Antibody variants against a Nocardioides activator of Hsp90 ATPase homolog 1-like protein

The target was the activator of Hsp90 ATPase homolog 1-like protein from Nocardioides: MSAPDAPLQHAVDVACDPGRAFEVFTDLGSWWDPASTPDPEAFAGPEVVPGVDGEVVLLVGGERRPLGRVTTWEPGVRYAQTYRPHWWQPTDAHPTWLDVAFTAEGGVCLVEFRHGGWDATNLHLRERCSDWPDLLGRFARACVG

The starting antibody Fv, with each chain numbered sequentially, was: VH: QVQLQESGPGLVKPSETLSLTCTVSGFSDHILLIHWVRQAPGKGLEWLGVIFPGGVTKYNTPFTSRLTISVDTSKNQFSLKLSSVTAADTAVYYCARLSLVLAHHWGQGTLVTVSS VL: EIVLTQSPDFQSVTPKEKVTITCRASQSVDSYLHWYQQKPDQSPKLLIKHASELVSGIPSRFSGSGSGTDFTLTINSLEAEDAATYYCQQSNSFPYTFGQGTKLEIK

Here is the predicted structure of the unmutated complex.
């Protein structure tokens, strides 16, 4: 049973070790879908500056637009960032967070993804974050190649 | 609520291609990892292969030249094709999600008989 | 390929007895060894995962132990409904493999 403000949760098994999965995940631009932005024709990135406090940005028309900031950087184990796309309204809606865990599970790597931090200021946006399964499918495909 | 259902012809002639579909329902998310396992009558379980998101497959060694596993992610449908079948390929065929952390599910199985 | 060898192949057992089934791997599978029960005309049912973790809904009379190459499934007080074939399976590396099975019958 999950509360209406509980983190969104998804998981995927990928065909690589946790170190590789972490590398692919944090190379966001290699698998992110431009259709998951307001202006797919202008989309480039996103990009992550490695390490805690690294910027996570979307490149739109050559301009860096904020997407979040790295809060956990543990290669092959865990990645976390704040998440607040620049187009979210109202402008004082609090940031959410993404949390990704990587675990060796015998012949596969289990990747557990959570999107939480929902509160009264941002909960209306939770229903609009329905693209994660498709995005994680793209991530899993990138792990192969 | 989760269901996996195998379907396909129950009878296949020797030298032809066995073709099965596994339809997955009851998940709110994509099913990204489906294994195929078979069991000849009166015999044990034999793992055949798996397909990962992105289309990468791993096949059990004896089947690498004859087995093709594929997926249509828009329909959550997984397919198995086994070419050049013989009577030794007569078995119940299962599709299964073998995750030990997420969800673990087996289909009912479907018997395929290879006979003239 | 990792070969799993179960023992015994077959055992006729009396209700309420303790039953032990072993599985030996040809090389280490760490704790990625799982146990299934299969009754006639049914799909396999997972009992124990990761060598010793009891699956939710499985009776506590089932337990598992071991690591590396030597594993044991124990049924501590056999019930008539436990008559079935039992398989070990490893997920340490591809290809995944199953043991040959152990058939239990009630005397």
């Amino acid at each position: 049973m999950s509360a209406p403000d509980a983190p969104l949760q998804h998981a995927v098994d990928v065909a690589c070790d946790p170190g590789r999965a972490f590398e692919v995940f944090t190379d966001l631009g290699s698998w992110w879908d431009p259709a998951s932005t307001p202006d797919p024709e202008a989309f480039a990135g996103p990009e992550v500056v490695p390490g805690v406090d690294g910027e996570v940005v979307l490149l739109v028309g050559g301009e860096r637009r904020p997407l979040g900031r790295v809060t956990t950087w543990e290669p092959g184990v865990r990645y976390a960032q704040t998440y607040r796309p620049h187009w979210w309204q109202p402008t004082d809606a609090h940031p959410t967070w993404l949390d990704v865990a990587f675990t060796a599970e015998g012949g596969v790597c289990l990747v557990e993804f959570r999107h939480g931090g929902w509160d009264a200021t941002n909960l209306h946006l939770r229903e609009r974050c329905s693209d994660w399964p498709d995005l994680l499918g793209r991530f899993a495909r990138a792990c192969v190649g | 609520q989760v269901q996996l259902q195998e379907s396909g012809p129950g009878l296949v002639k020797p030298s032809e291609t066995l073709s099965l579909t596994c339809t997955v329902s009851g998940f709110s998310d994509h099913i990204l990892l489906i294994h195929w396992v078979r069991q000849a009558p009166g015999k044990g379980l034999e793992w055949l292969g798996v397909i990962f998101p992105g289309g990468v497959t791993k096949y059990n060694t004896p089947f690498t030249s004859r087995l093709t596993i594929s997926v249509d992610t828009s329909k959550n449908q997984f397919s198995l094709k086994l070419s050049s079948v013989t009577a030794a390929d007569t078995a119940v065929y299962y599709c299964a999600r073998l995750s030990l952390v997420l969800a673990h599910h087996w289909g009912q199985g479907t018997l395929v008989t290879v006979s003239s | 390929e990792i070969v799993l060898t179960q023992s015994p192949d077959f055992q006729s057992v009396t209700p309420k007895e303790k039953v032990t089934i072993t599985c030996r791997a040809s090389q280490s599978v760490d704790s990625y060894l799982h146990w299934y029960q299969q009754k006639p005309d049914q799909s396999p049912k997972l009992l124990i995962k990761h060598a010793s973790e009891l699956v939710s809904g499985i009776p506590s009379r089932f337990s598992g132990s071991g690591s590396g190459t030597d594993f044991t499934l124990t049924i501590n007080s056999l019930e008539a409904e436990d008559a079935a074939t039992y398989y070990c399976q490893q997920s340490n590396s591809f290809p995944y493999t199953f043991g040959q099975g152990t058939k239990l019958e009630i005397k």

All structures and binding effects here were model predictions, and experiments might show otherwise.

Design 1. The complex formed by the target and the antibody bearing heavy Phe52→Tyr was predicted to be far looser than the starting one. Phe52, in CDR-H2, had rested against Val14, Ala15 and Val108 of the target. The variant could not be placed reliably, so its contacts were unknown, but an added hydroxyl may have been poorly suited to so nonpolar a patch. The starting antibody remained the working design.

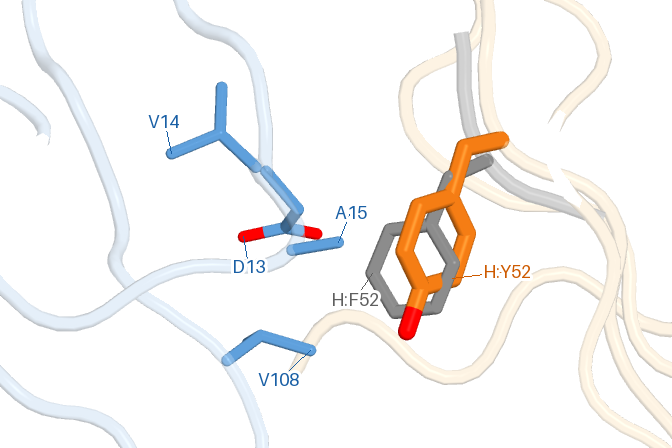
Heavy Phe52→Tyr, overlaid on the earlier pose near target Val14, Ala15 and Val108, with the old side chain gray, the new one orange and target residues blue. Throughout, dashed lines are the polar contacts of just the one model drawn; the description keeps to bonds found in a majority of the models.

Design 2. With heavy Ile31→Leu and light Tyr96→Phe, predicted binding went up. Ile31, in CDR-H1, had made no lasting contact, whereas leucine reached target Val12 on a strand and Pro133 and Leu136 on a helix. Light Tyr96 had only grazed target Val108, and phenylalanine found no steady partner. The new hydrophobic contacts suggested a role for the leucine, although this comparison could not separate the two swaps. Both entered the working design.

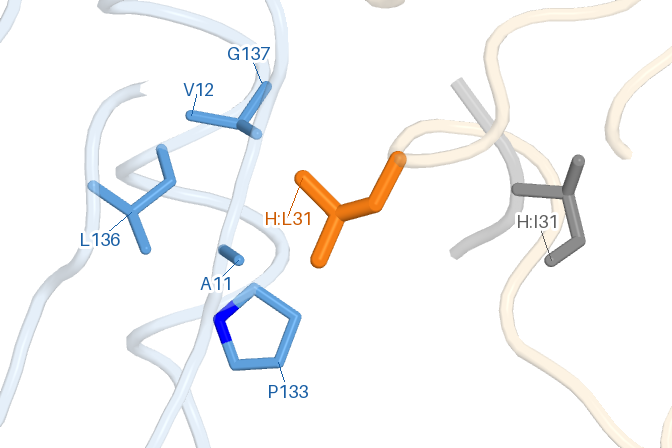
Heavy Ile31→Leu beside target Val12, Pro133 and Leu136.

Design 3. Computed affinity following heavy Pro53→Ala turned out much higher. Proline had leaned on target Val12, while alanine only brushed Val12, Gly137, Ala140 and Arg141. Nearby, heavy His30 left target Pro133 and Asp134 for Ala11, and heavy Leu31 gained a backbone-to-backbone hydrogen bond with that same alanine. Removing the rigid proline ring may have let the neighboring loop settle against the target strand. The swap was kept.

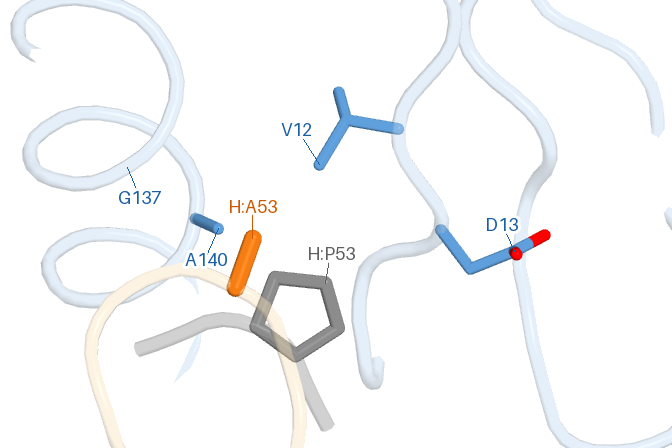
Heavy Pro53→Ala with target Val12, Gly137 and Ala140.

Design 4. The complex between the target and the heavy Leu31→Ile variant was modelled as much less tight than that of the working design. Isoleucine kept the backbone bond to target Ala11 and still met Val12, Pro133 and Leu136, though light His50 no longer lay against target Glu105. These contacts did not explain so large a loss, but a side chain branched next to the backbone may have fitted less comfortably. Tested alone, this reversal supported the value of leucine, which was retained.

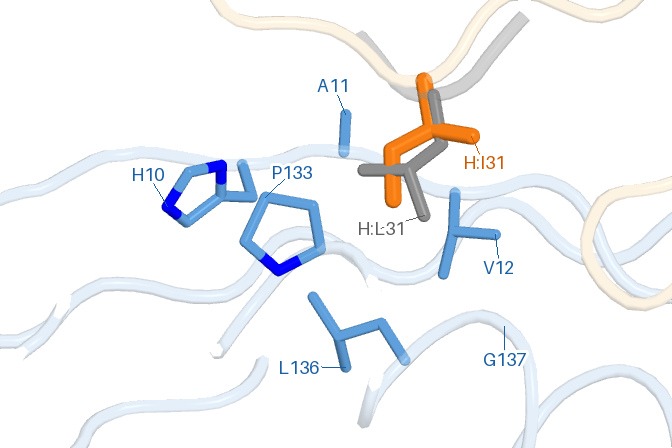
Heavy Leu31→Ile among target Ala11, Val12, Pro133 and Leu136.

Design 5. The heavy Val56→Glu variant was predicted to be a far weaker binder than the working design. Valine had touched both Arg141 and Val144 on the target helix. Glutamate kept only Val144 and formed no salt bridge with the arginine, so it probably brought a charge against nonpolar surface without compensation. Valine stayed.

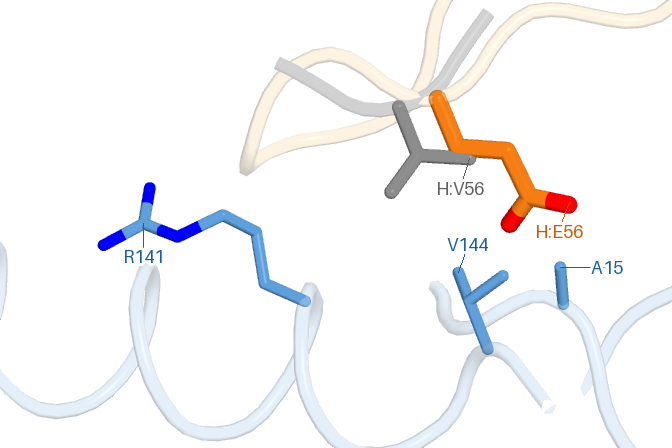
Heavy Val56→Glu near target Ala15, Arg141 and Val144.

Design 6. Judged against the working design, the variant with heavy Gly54→Tyr and heavy Leu102→Phe had a much looser computed hold on the target. The Gly54 backbone had hydrogen-bonded to target Arg141. Tyrosine instead lay against Val12, Ala140 and Arg141 and bonded to the backbone of Asp13, while Phe102 exchanged target Leu110 for Ala11. Meanwhile heavy Leu31 lost target Pro133 and Leu136, and heavy Val56 lost Arg141. The added bulk seemed to displace existing contacts, though neither ring could be blamed alone. Both swaps were dropped.

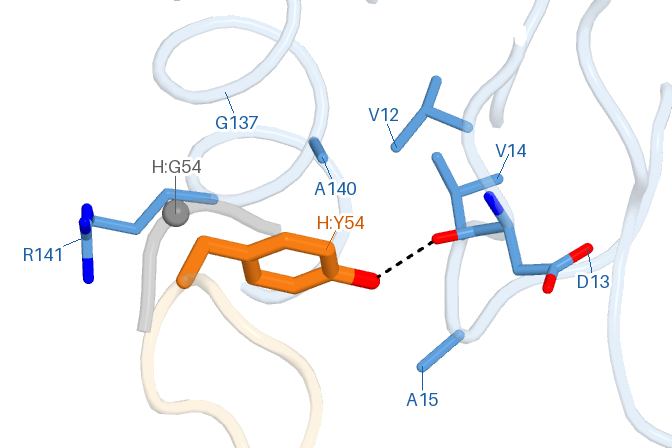
Heavy Gly54→Tyr with target Val12, Asp13, Ala140 and Arg141.

Design 7. The antibody bearing heavy Phe52→Met was expected to form a looser complex than the working design did. The ring had spanned target Asp13, Val14, Ala15 and Val108, of which methionine reached only Ala15. Heavy Ala53 gained contact with target Val12, but heavy Leu31 slipped off Pro133 and light His50 lost its packing against Glu105. Together with the tyrosine result, this suggested that the site preferred a broad, wholly nonpolar ring. Phenylalanine was retained.

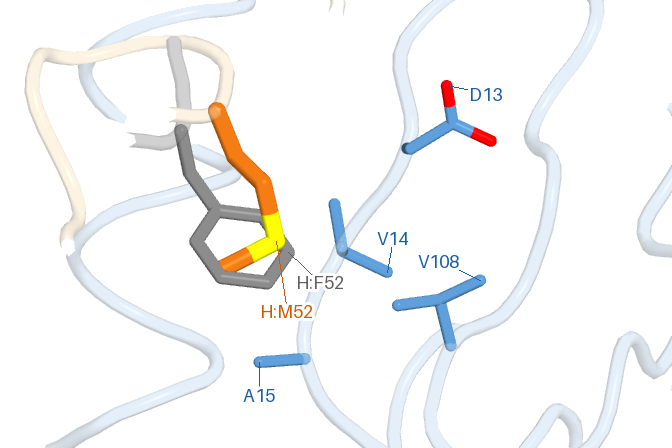
Heavy Phe52→Met beside target Asp13, Val14, Ala15 and Val108.

Design 8. With heavy Asp29→Asn, modelled binding went down. Both residues made the same main-chain hydrogen bond to target Ala11, and asparagine added a contact with Gln9. The contacts thus offered no explanation, though loss of the negative charge may have mattered. The working design was unchanged.

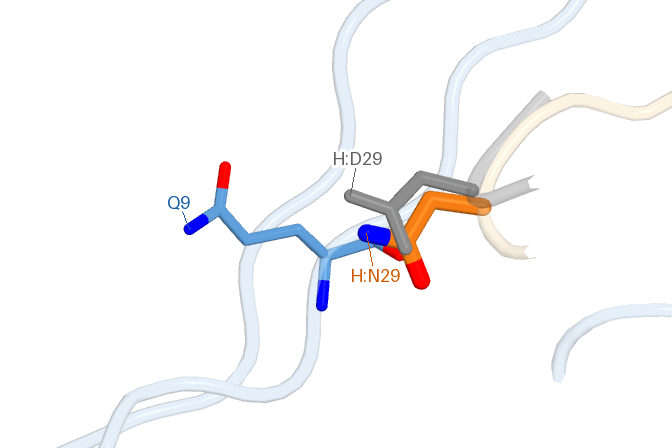
Heavy Asp29→Asn next to target Gln9.

Design 9. Predicted affinity following heavy Gly54→Asn and light Phe94→Trp turned out far lower. Asn54 touched target Arg141 and bonded to the backbone of Cys143, in place of glycine's bond to Arg141. Trp94 kept the contacts with target Gly107 and Val108 and added a hydrogen bond to the Gly107 backbone. The antibody as a whole shifted, however. Heavy Leu33 gained target Val108 and heavy Val101 bonded to Glu105, but heavy His30 lost Ala11, and heavy Leu31 lost both Pro133 and its bond to Ala11. Loosening CDR-H1 plausibly outweighed the gains, whichever swap caused it, and neither was kept.

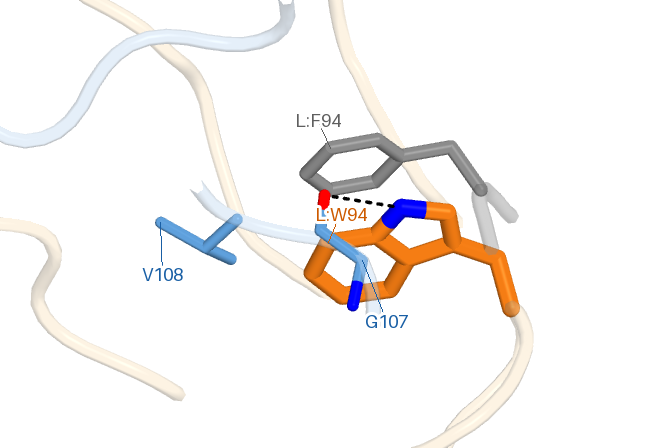
Light Phe94→Trp with target Gly107 and Val108.

Design 10. The complex between the target and the variant with heavy His30→Tyr and heavy Leu33→His was computed to be much less tight than that of the working design. Tyr30 met target Ala11 just as histidine had, and His33 added a hydrogen bond to the existing contact with target Asp13. Only the packing of light His50 against target Glu105 disappeared, which left the size of the decline unexplained. Both swaps were set aside.

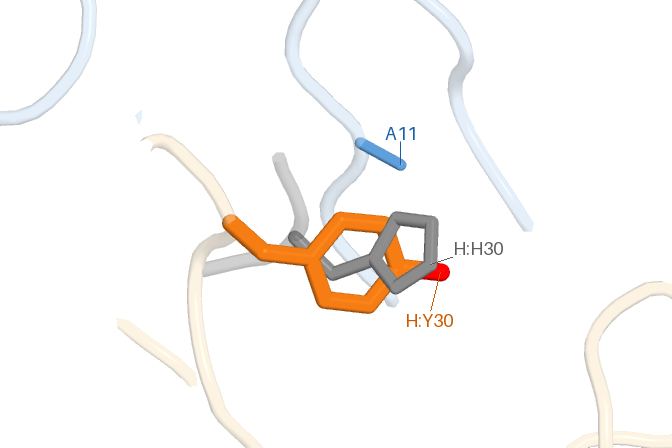
Heavy His30→Tyr beside target Ala11.

Design 11. The variant with heavy Val101→Thr and heavy Leu102→Lys was about the same as the working design in predicted binding. Both CDR-H3 positions stayed in touch with target Leu110. Threonine hydrogen-bonded to target Glu105 through backbone and side chain, and lysine formed a salt bridge with Glu112, but light His50 lost its hold on Glu105. That loss, with the cost of stripping water from polar groups, may have cancelled the gains. The pair was not carried forward.

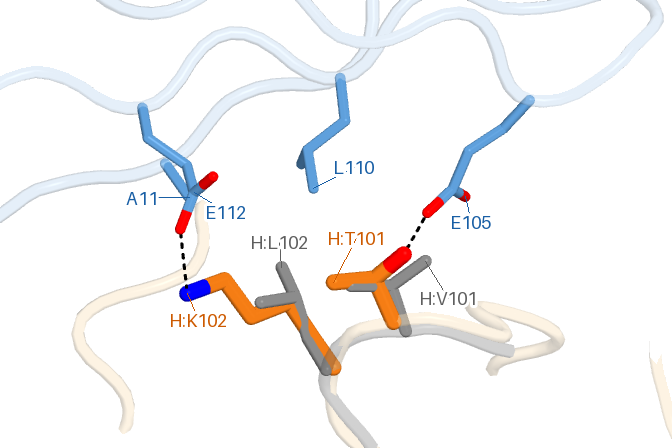
Heavy Val101→Thr and Leu102→Lys with target Glu105, Leu110 and Glu112.

Design 12. Relative to the working design, the variant with heavy Val101→Tyr and light Phe94→Leu was predicted to hold the target far more loosely. Tyr101 kept valine's contacts with target Glu105 and Leu110 and added Thr103. Leu94 only skimmed target Gly107, where phenylalanine had covered both Gly107 and Val108. Poorer coverage there or crowding by the tyrosine could have been responsible, and neither swap was adopted.

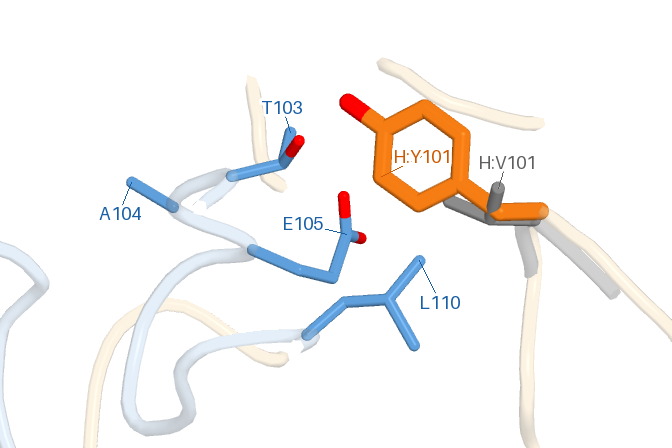
Heavy Val101→Tyr near target Thr103, Glu105 and Leu110.

Design 13. The complex formed with the antibody bearing heavy Leu33→Ser and heavy Leu100→Val was predicted to be tighter than with the working design. Leu33 had presented a hydrocarbon to target Asp13, whereas serine hydrogen-bonded to it through both backbone and hydroxyl. Leu100 had scarcely reached target Glu105, whereas Val100 bonded to it through the backbone. Heavy Ser99 replaced light His50 as a partner of Glu105, and heavy Leu32 came to rest on target Ala11 and Val12. Together, the smaller side chains apparently let hydrogen-bond donors approach both acidic residues. Both joined the working design.

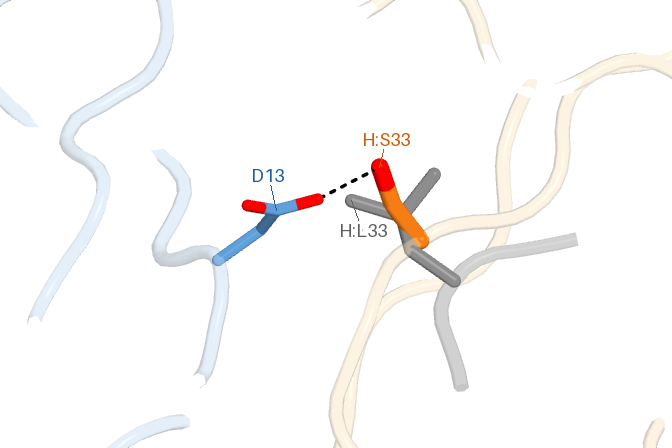
Heavy Leu33→Ser beside target Asp13.

Design 14. With heavy Val56→Tyr and light Ser93→Gly, computed binding stayed about where it was. Tyrosine kept target Val144 and traded Arg141 for Ala15, while light position 93 remained in only glancing contact with target Gly107. Heavy position 56 therefore seemed to tolerate an uncharged ring better than a carboxylate, although the two swaps could have offset each other. Neither was kept.

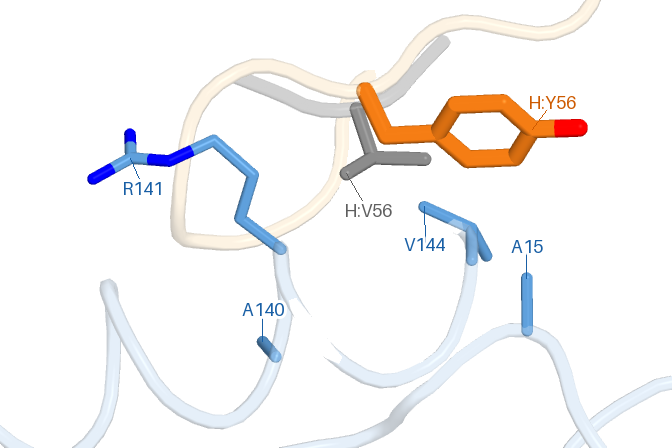
Heavy Val56→Tyr with target Ala15, Arg141 and Val144.

Design 13 was the best overall and was predicted to bind far better than the start. It carried heavy Ile31→Leu, Leu33→Ser, Pro53→Ala and Leu100→Val, together with light Tyr96→Phe.

Its sequence was: VH: QVQLQESGPGLVKPSETLSLTCTVSGFSDHLLSIHWVRQAPGKGLEWLGVIFAGGVTKYNTPFTSRLTISVDTSKNQFSLKLSSVTAADTAVYYCARLSVVLAHHWGQGTLVTVSS VL: EIVLTQSPDFQSVTPKEKVTITCRASQSVDSYLHWYQQKPDQSPKLLIKHASELVSGIPSRFSGSGSGTDFTLTINSLEAEDAATYYCQQSNSFPFTFGQGTKLEIK

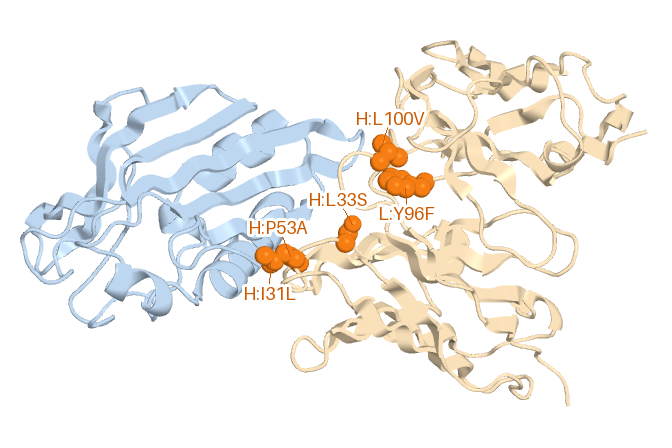
The whole final complex, with the target pale blue, the antibody pale orange and the side chains that differ from the start as orange spheres.

The predictions favored closely fitted nonpolar side chains on the target's hydrophobic patches. Heavy position 31 did best with leucine against target Val12, Pro133 and Leu136, and heavy 52 with phenylalanine over Val14, Ala15 and Val108. An uncharged residue at heavy 56 suited target Val144. Heavy Val101 and Leu102 covered target Leu110, where a threonine and lysine pair served about as well. Light Phe94 covered target Gly107 and Val108, while the backbones of light Ser91 and Asn92 bonded to Gly107.

Around the target's polar groups, the predictions favored small residues and backbone hydrogen bonds: heavy Ser33 at target Asp13, heavy Ser99, Val100 and Val101 at Glu105, and heavy Gly54 at Arg141, with alanine beside it at heavy 53. They disfavored heavy Asn29, Ile31, Tyr52, Met52, Pro53 and Glu56. On the less certain evidence of paired swaps, they also argued against enlarging heavy Gly54, replacing light Phe94 or combining heavy Tyr30 with His33, even where the change brought new contacts.